The target is the archaeal divalent-cation tolerance protein CutA.

Target sequence: MMYLTYTPVKTTEEAKTLGRQLLEEKLAFCVNIIPNCSSIYLEKSKIKESDEAILIMKTNADFETLKKRISELHSYEIPAILKINVEDVNKEYLDWNSQP

Starting nanobody (VHH), numbered sequentially along the chain: QVQLQESGGGLVQAGGSLRLSCAASGSIDNIYIMGWYRQAPGKEREFVAGILNEFNTNYADSVKGRFTISRDNAKNTVYLQMNSLKPEDTAVYYCAVRVKRNPNRGTPDFNEMDYWGQGTQVTVSS

Predicted structure:
Amino acid sequence: MMYLTYTPVKTTEEAKTLGRQLLEEKLAFCVNIIPNCSSIYLEKSKIKESDEAILIMKTNADFETLKKRISELHSYEIPAILKINVEDVNKEYLDWNSQP
Amino acid sequence: QVQLQESGGGLVQAGGSLRLSCAASGSIDNIYIMGWYRQAPGKEREFVAGILNEFNTNYADSVKGRFTISRDNAKNTVYLQMNSLKPEDTAVYYCAVRVKRNPNRGTPDFNEMDYWGQGTQVTVSS
């Protein structure tokens, strides 16, 4: 079953590097990279801001396997790696992504 | 709680090559950065190379272009390929790891290590 994985990375170039590697290893069949993400978050009760890129992966790989591999390739100590379940998708796209 | 065992040291002629290995065991799930330091007799321990992954490495200026660090996560092992060795590379080489401490959104910091190996001697003769 297809799902999405969402992970912020430090830069667009890192997101491209990670994305290409995951495609080469067949842990994703498509990636989208959204540059220019402004992230605002709490750190020790203080508001912090940083610039990031978002790597979104379309995949049907085992999530634990994918999560572990993203953690290994990521530059962050503890990256956010979110699984987003896909309720429905057009059949033609599913059939395309089911090919070897 | 991480144990590190270096191997591959020895005596080599100037211009020669050696490959160091360091296997990690124990609480290895938390390892963030692996690296190599060295200490010559009567000198302070100095950074040689560090690796997070193949896309995030750092080298001391004195070894850039001659040394290559690599990492095999399946074996929890870090390697240092040392080419074009010079007598000034003579030292005890220490494997070191940094474990995950805090969430970060910055560039990897290769300068602070948590666990150290016992070291392996590298001697480069003229």
């Amino acid at each position: 079953m297809m799902y999405l994985t969402y992970t912020p990375v430090k830069t667009t170039e890192e997101a491209k590097t990670l994305g290409r590697q995951l495609l080469e290893e067949k842990l994703a069949f498509c990636v989208n990279i959204i540059p220019n993400c402004s992230s605002i978050y709490l750190e020790k009760s203080k508001i912090k801001e940083s610039d990031e890129a978002i790597l979104i992966m379309k995949t049907n790989a085992d999530f634990e396997t994918l999560k572990k591999r993203i953690s290994e390739l990521h530059s962050y100590e503890i990256p956010a790696i979110l699984k987003i379940n896909v309720e429905d998708v057009n059949k033609e796209y599913l059939d395309w992504n089911s090919q070897p | 709680q991480v144990q590190l065992q270096e191997s591959g040291g020895g005596l080599v002629q100037a211009g020669g090559s050696l490959r160091l290995s360091c296997a990690a065991s124990g609480s290895i799930d938390n390892i963030y950065i692996m690296g190599w330091y060295r200490q010559a007799p009567g000198k302070e321990r100095e950074f040689v190379a560090g690796i997070l992954n193949e896309f995030n490495t750092n080298y001391a200026d004195s070894v850039k272009g001659r040394f290559t660090i690599s990492r095999d996560n399946a074996k929890n092992t870090v390697y240092l390929q040392m080419n074009s060795l010079k007598p000034e590379d003579t030292a005890v080489y220490y494997c070191a790891v940094r474990v995950k401490r805090n969430p970060n959104r910055g560039t990897p910091d290769f300068n602070e290590m948590d666990y150290w190996g016992q070291g392996t001697q590298v001697t480069v003769s003229s």

All structures and effects on binding described here are computed predictions, not laboratory measurements.

The first variant makes the changes N102A+G106D in the binder's CDR3. The starting design has no reliable placement on CutA, so neither old residue has assignable contacts. The variant ranks better and becomes the template, the best design so far, on which new changes are made and judged. A102 lightly touches target E77 and I78, and D106 grazes target Y76. Such faint contacts do not explain the gain.

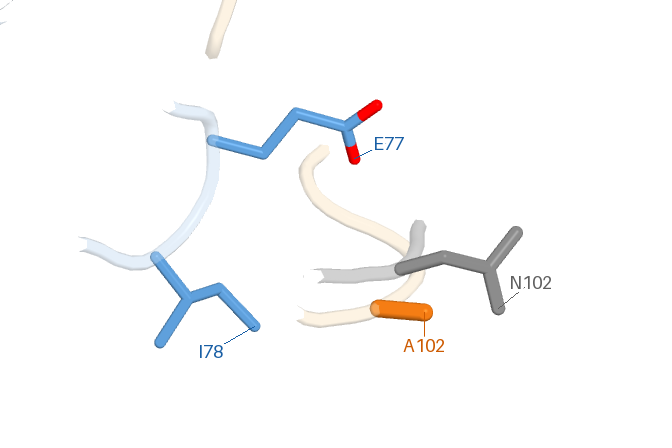
N102A beside target E77 and I78, with the old side chain in gray, the new one in orange and target residues in blue. Only one of the repeated predictions is pictured each time, with dashes for its possible hydrogen bonds; the text follows the consensus of the predictions, so the two can differ.

E54Y+F55V alters two neighbors in CDR2. E54 only brushes target R69 and L73, while F55 rests against the target's helical residues T17 and L73. The pair is predicted to bind much more weakly, and the template stays. The binder no longer has a dependable position. Valine may be too short to cover the surface under the phenyl ring, though the loss of E54's charge could also matter.

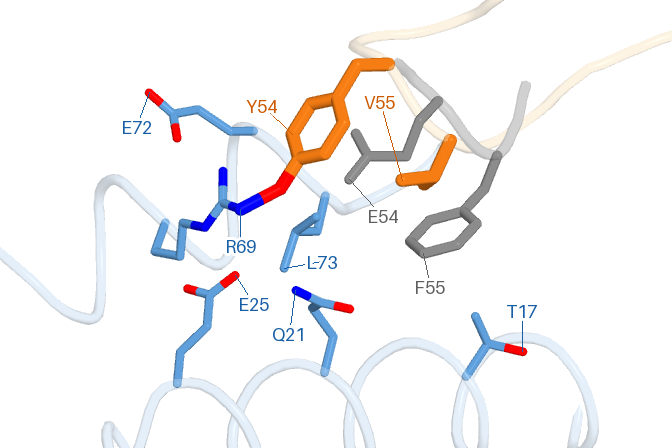
E54Y+F55V with target T17, Q21, E25, R69, E72 and L73.

Y32T+P103W spans CDR1 and CDR3. Y32 hydrogen-bonds to the backbone of target S75 and lies against Y76 and E77, and P103 contacts target I78. This variant ranks far worse, with no clear binding mode. Threonine keeps a hydroxyl but probably cannot reach as far as tyrosine, and the bulky tryptophan may cause trouble of its own.

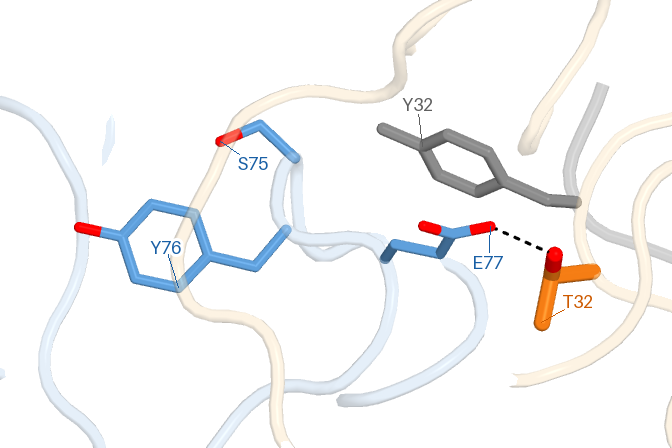
Y32T next to target S75, Y76 and E77.

In L52T+R105K, the CDR2 leucine being replaced sits against target S75. R105 forms a salt bridge with target E52, leans on target Y41 and Y76, and hydrogen-bonds through its backbone to target K10. The changes are expected to hurt badly, and the complex becomes uncertain. Lysine preserves the charge, so arginine's length and flat guanidinium group may count, or the cost may come from shrinking the leucine.

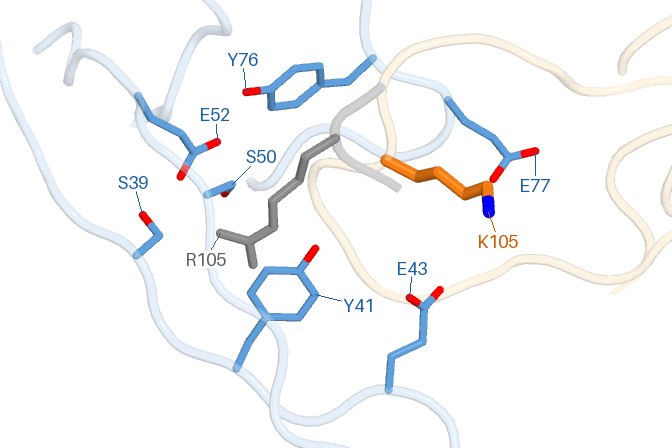
R105K among target residues including Y41, E52 and Y76.

R101A+P108N stays within CDR3, where the backbone of R101 hydrogen-bonds to target E77 and P108 lies against target S75. It underperforms by a wide margin in silico and yields no trustworthy contacts. Alanine could still make a backbone bond, which suggests an indirect cause, such as altered loop shape or less positive charge near the target's glutamate.

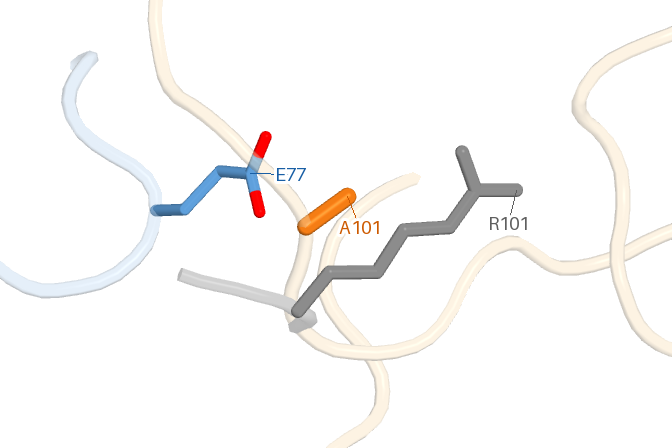
R101A near target E77, with the variant laid onto the template's pose.

R101N+R105L replaces two arginines: R101, with its backbone bond to target E77, and R105, which engages target K10, Y41, E52 and Y76. Predicted binding diminishes sharply, and no settled arrangement emerges. Leucine cannot form the salt bridge, and removing two positive charges plausibly suits this acidic surface poorly.

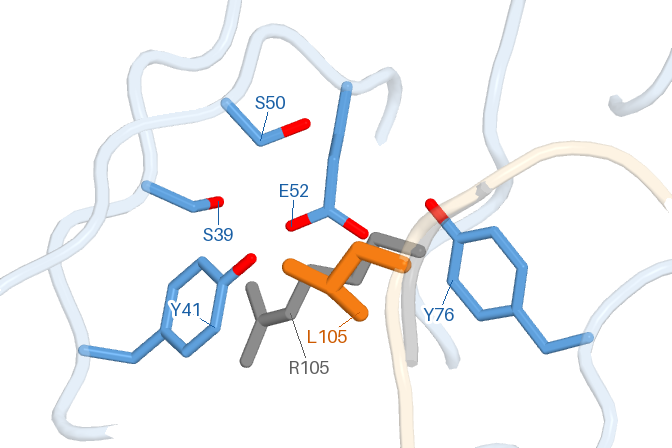
R105L with target S39, Y41, S50, E52 and Y76.

F55W+V99Y+T107D+M113P combines four changes. In the template, F55 covers target T17 and L73, V99 grazes target E77, and T107 and M113 have no consistent partner on CutA. The variant is predicted to bind more tightly and becomes the template.

W55 keeps the old contacts and extends to target L18 and Q21, while D107 forms a salt bridge with target K10. Y99 still only grazes target E77, and P113 makes no steady contact. Elsewhere, binder N73 meets target E72 and the A102 backbone bonds to target E77, while P108 leaves target S75. The larger ring and the new charge pair are both plausible contributors, but neither is tested alone.

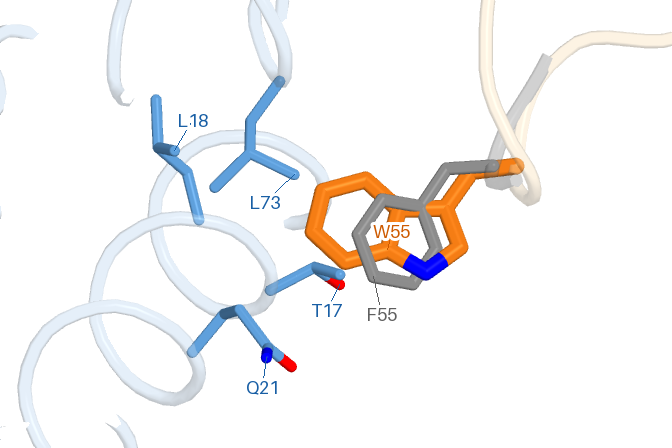
F55W against target T17, L18, Q21 and L73.

R98T+R105A exchanges R98, the salt-bridge partner of target E77, and R105, which pairs with target E52 and also contacts K10, Y41 and Y76. The result ranks far below the template and cannot be placed with confidence. Neither new side chain can pair with a carboxylate, so losing both salt bridges is a likely cause.

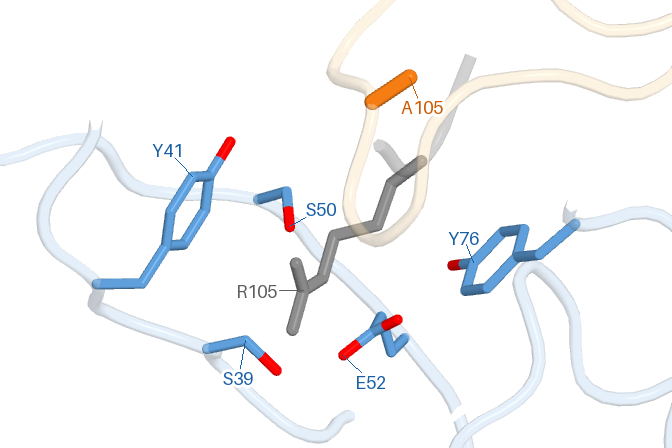
R105A alongside target S39, Y41, S50, E52 and Y76.

With Y32R+D106N, the residues replaced are the tyrosine lying along target S75, Y76 and E77 and an aspartate just within reach of target K10. Much weaker binding is predicted, and the binder's orientation is unresolved. Although target E77 is nearby, an added arginine does not appear to guarantee a useful charge pair. The share due to D106N is unknown.

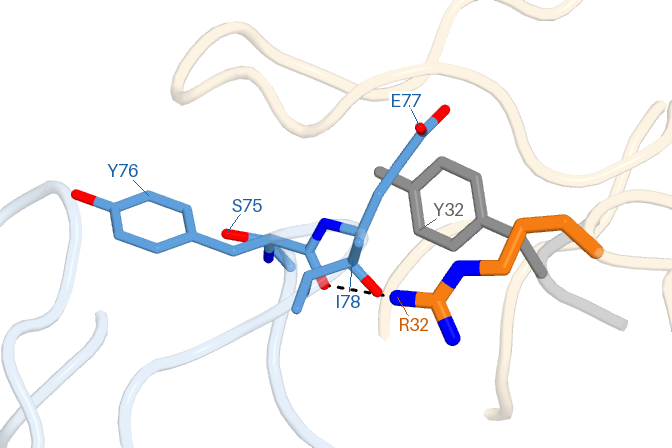
Y32R beside target S75, Y76, E77 and I78.

L52F+R101T+D106Q involves the leucine against target S75, the arginine whose backbone bonds to target E77, and the aspartate that skims target K10. Together the changes are expected to hurt considerably, leaving no credible interface. A rigid phenyl ring might crowd the target loop, but either CDR3 change could also be responsible.

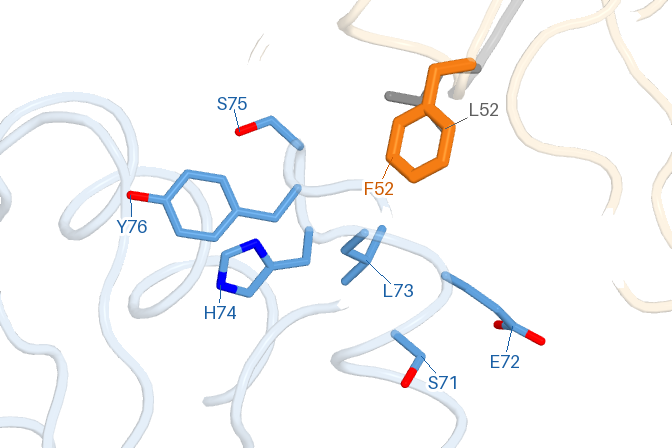
L52F with the target stretch from S71 to Y76.

N30S+E112D shortens one side chain in CDR1 and one in CDR3, neither in regular contact with CutA. This variant outperforms the template in silico, and both changes carry forward. S30 and D112 make no lasting target contacts either, so the interface offers no direct explanation.

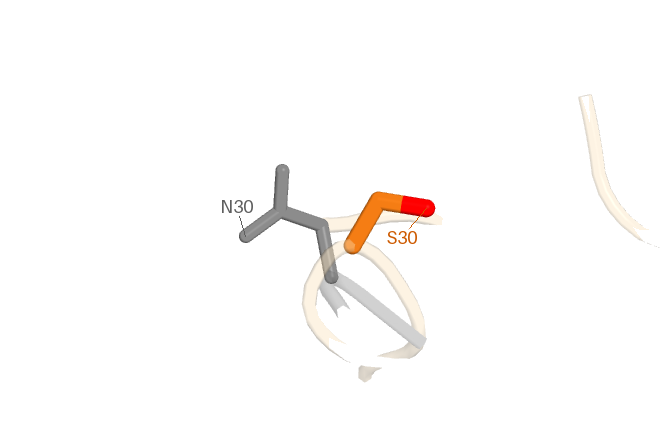
N30S, with no target residue close enough to be drawn.

W55I+N104R swaps out the tryptophan spread over target T17, L18, Q21 and L73, along with an asparagine that hydrogen-bonds to target E77. It ranks much worse and has no well-defined docking position. As with valine earlier, a branched aliphatic residue at 55 may cover the helical patch less well than a ring, although both cases include a second change.

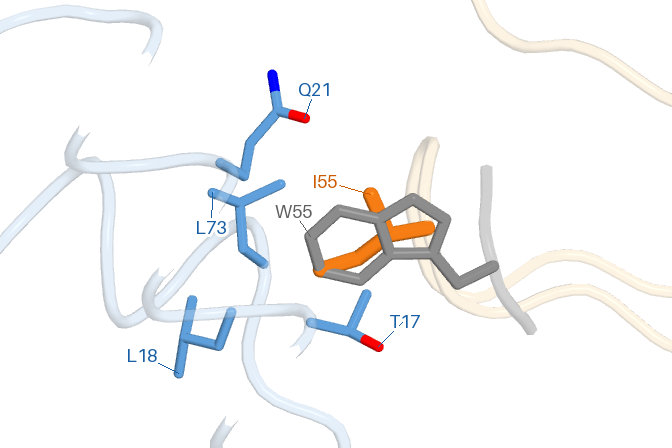
W55I facing target T17, L18, Q21 and L73.

M34A+P103G trims M34 in CDR1, which has no steady target partner, and P103, which rests on target I78. The pair is predicted to diminish binding greatly, and no reliable contacts remain. In this background, glycine may loosen CDR3 and alanine may remove support within the binder.

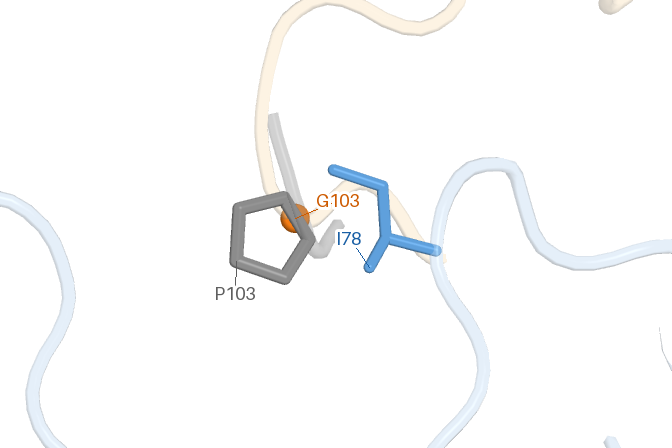
P103G near target I78.

P103G+N111D makes the same change at the proline touching target I78, this time also replacing a CDR3 asparagine that has no regular target contact. It heavily underperforms the template in silico, and its placement is uncertain. The shared glycine is a possible cause in this setting, but N111D may have its own cost.

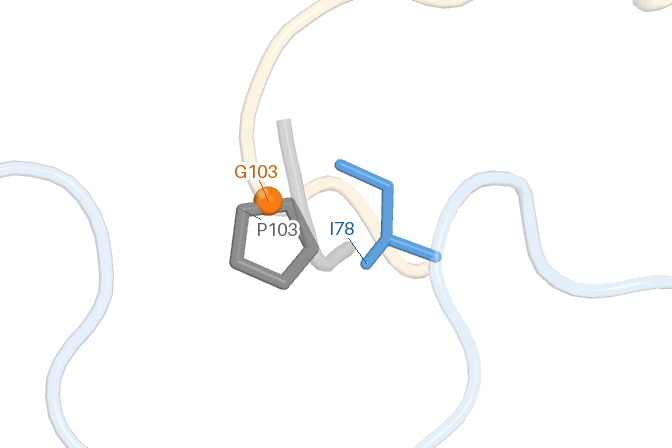
P103G shown with target I78.

I31N+P103G pairs replacement of that proline, still against target I78, with a change at a CDR1 isoleucine that lacks a stable target contact. The variant is predicted to bind far more weakly and gives no convincing complex. If the glycine carries a cost, I31N evidently does not offset it.

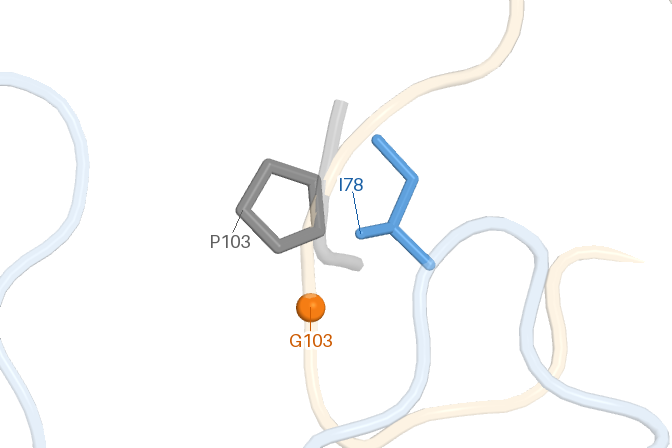
P103G and the neighboring target residue I78.

L52G+R98K removes the CDR2 side chain lying against target S75 and replaces the CDR3 arginine that forms a salt bridge with target E77. These changes are expected to hurt severely, and the binder finds no definite position. Glycine may leave a gap beside the target loop, and lysine, though still positive, may not reproduce arginine's geometry against the glutamate.

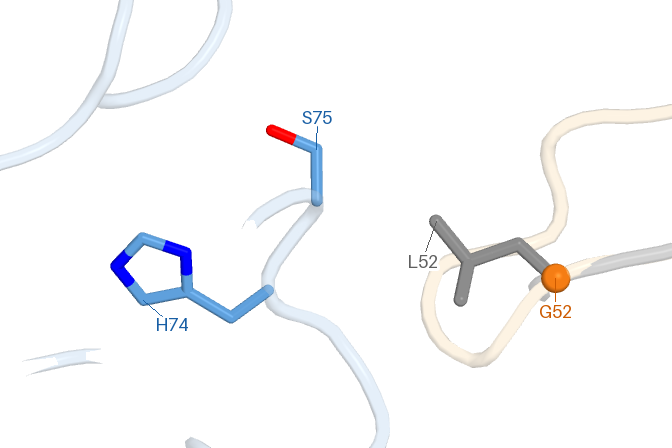
L52G near target H74 and S75, with the variant laid onto the template's pose.

Y32N+P103L exchanges the tyrosine that bonds to the backbone of target S75 and lies on Y76 and E77, together with the proline against target I78. The variant ranks far worse, and its contacts cannot be assigned. Like threonine and arginine before it, asparagine at 32 lacks the aromatic ring, which may support this template's fit. Leucine at 103 could also reshape CDR3.

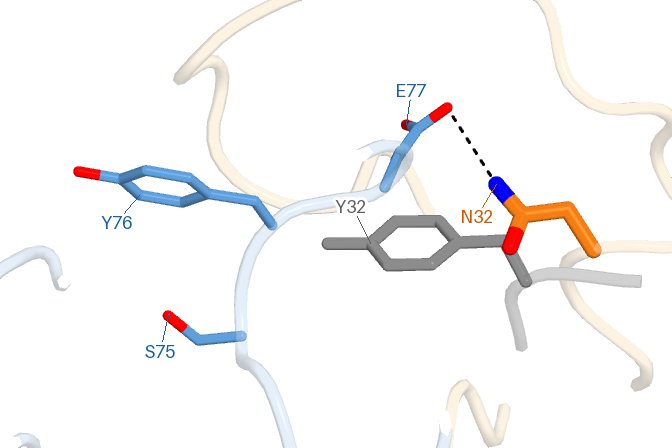
Y32N with target S75, Y76 and E77.

M34A+N58Y+P103G alters all three CDRs. Neither M34 nor N58 touches CutA consistently, while P103 lies on target I78. The combination ranks better and becomes the template. A34 still has no steady target contact, Y58 lightly meets target S75, and G103 brushes target E43.

The surrounding contacts also shift. Binder L52 gains target E77, and N53 bonds to the backbone of target S71 and rests against E72, while Y32 loses its contacts with target S75, Y76 and E77. Since M34A+P103G ranks far worse on the same template, N58Y makes the difference in this background. Its own contact is slight, so it may act by favoring a fit that relies more on CDR2.

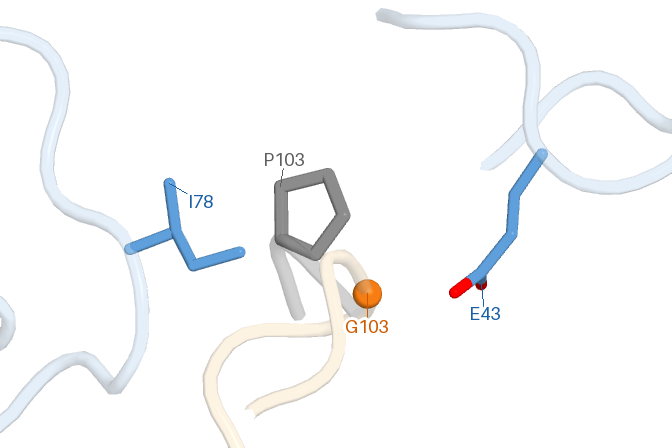
P103G with target E43 and I78.

This last template is the best design overall: QVQLQESGGGLVQAGGSLRLSCAASGSIDSIYIAGWYRQAPGKEREFVAGILNEWNTYYADSVKGRFTISRDNAKNTVYLQMNSLKPEDTAVYYCAVRYKRAGNRDDPDFNDPDYWGQGTQVTVSS

It carries N30S+M34A+F55W+N58Y+V99Y+N102A+P103G+G106D+T107D+E112D+M113P and ranks far better than the starting nanobody, although its interface is predicted with only moderate confidence.

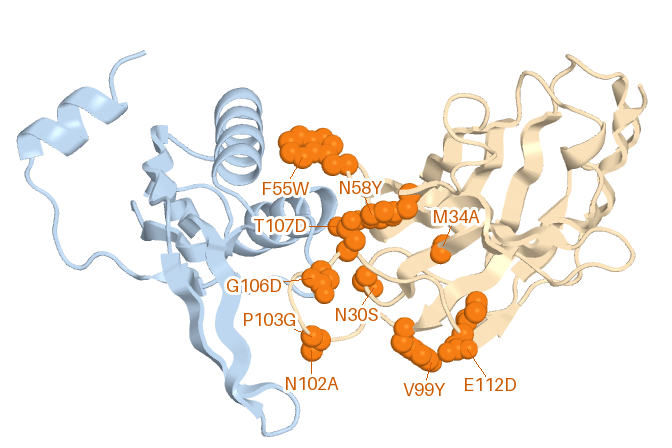
The whole final complex, with CutA in pale blue, the binder in pale orange and the side chains that differ from the start as orange spheres.

Against CutA, the predictions favor a binder whose CDR2 covers the helical patch and the adjoining loop. Position 55 suits a large aromatic residue, with tryptophan spanning target T17, L18, Q21 and L73, and position 52 suits a medium-sized leucine against target S75 and E77. Polar neighbors complete this part of the interface: binder N53 and N56 hydrogen-bond to the target backbone between S71 and H74, and E54 pairs with target R69, despite lying near the like charge of target E72. Tyrosine at 58 is favored alongside A34 and G103.

In CDR3, the predictions favor matched charges: arginine at 98 for target E77, aspartate at 107 for target K10, and arginine at 105 for target E52, where it also rests on target Y41 and Y76. Binder K100, P108 and the backbone of R101 gather around target E77 as well.

The predictions disfavor variants that replace binder R98, R101 or R105, even with lysine at 98 or 105, put valine or isoleucine at 55, shrink or enlarge L52, remove the ring at 32, or change P103 without N58Y. Each of these comes with at least one other change, so they are cautions about combinations rather than isolated effects.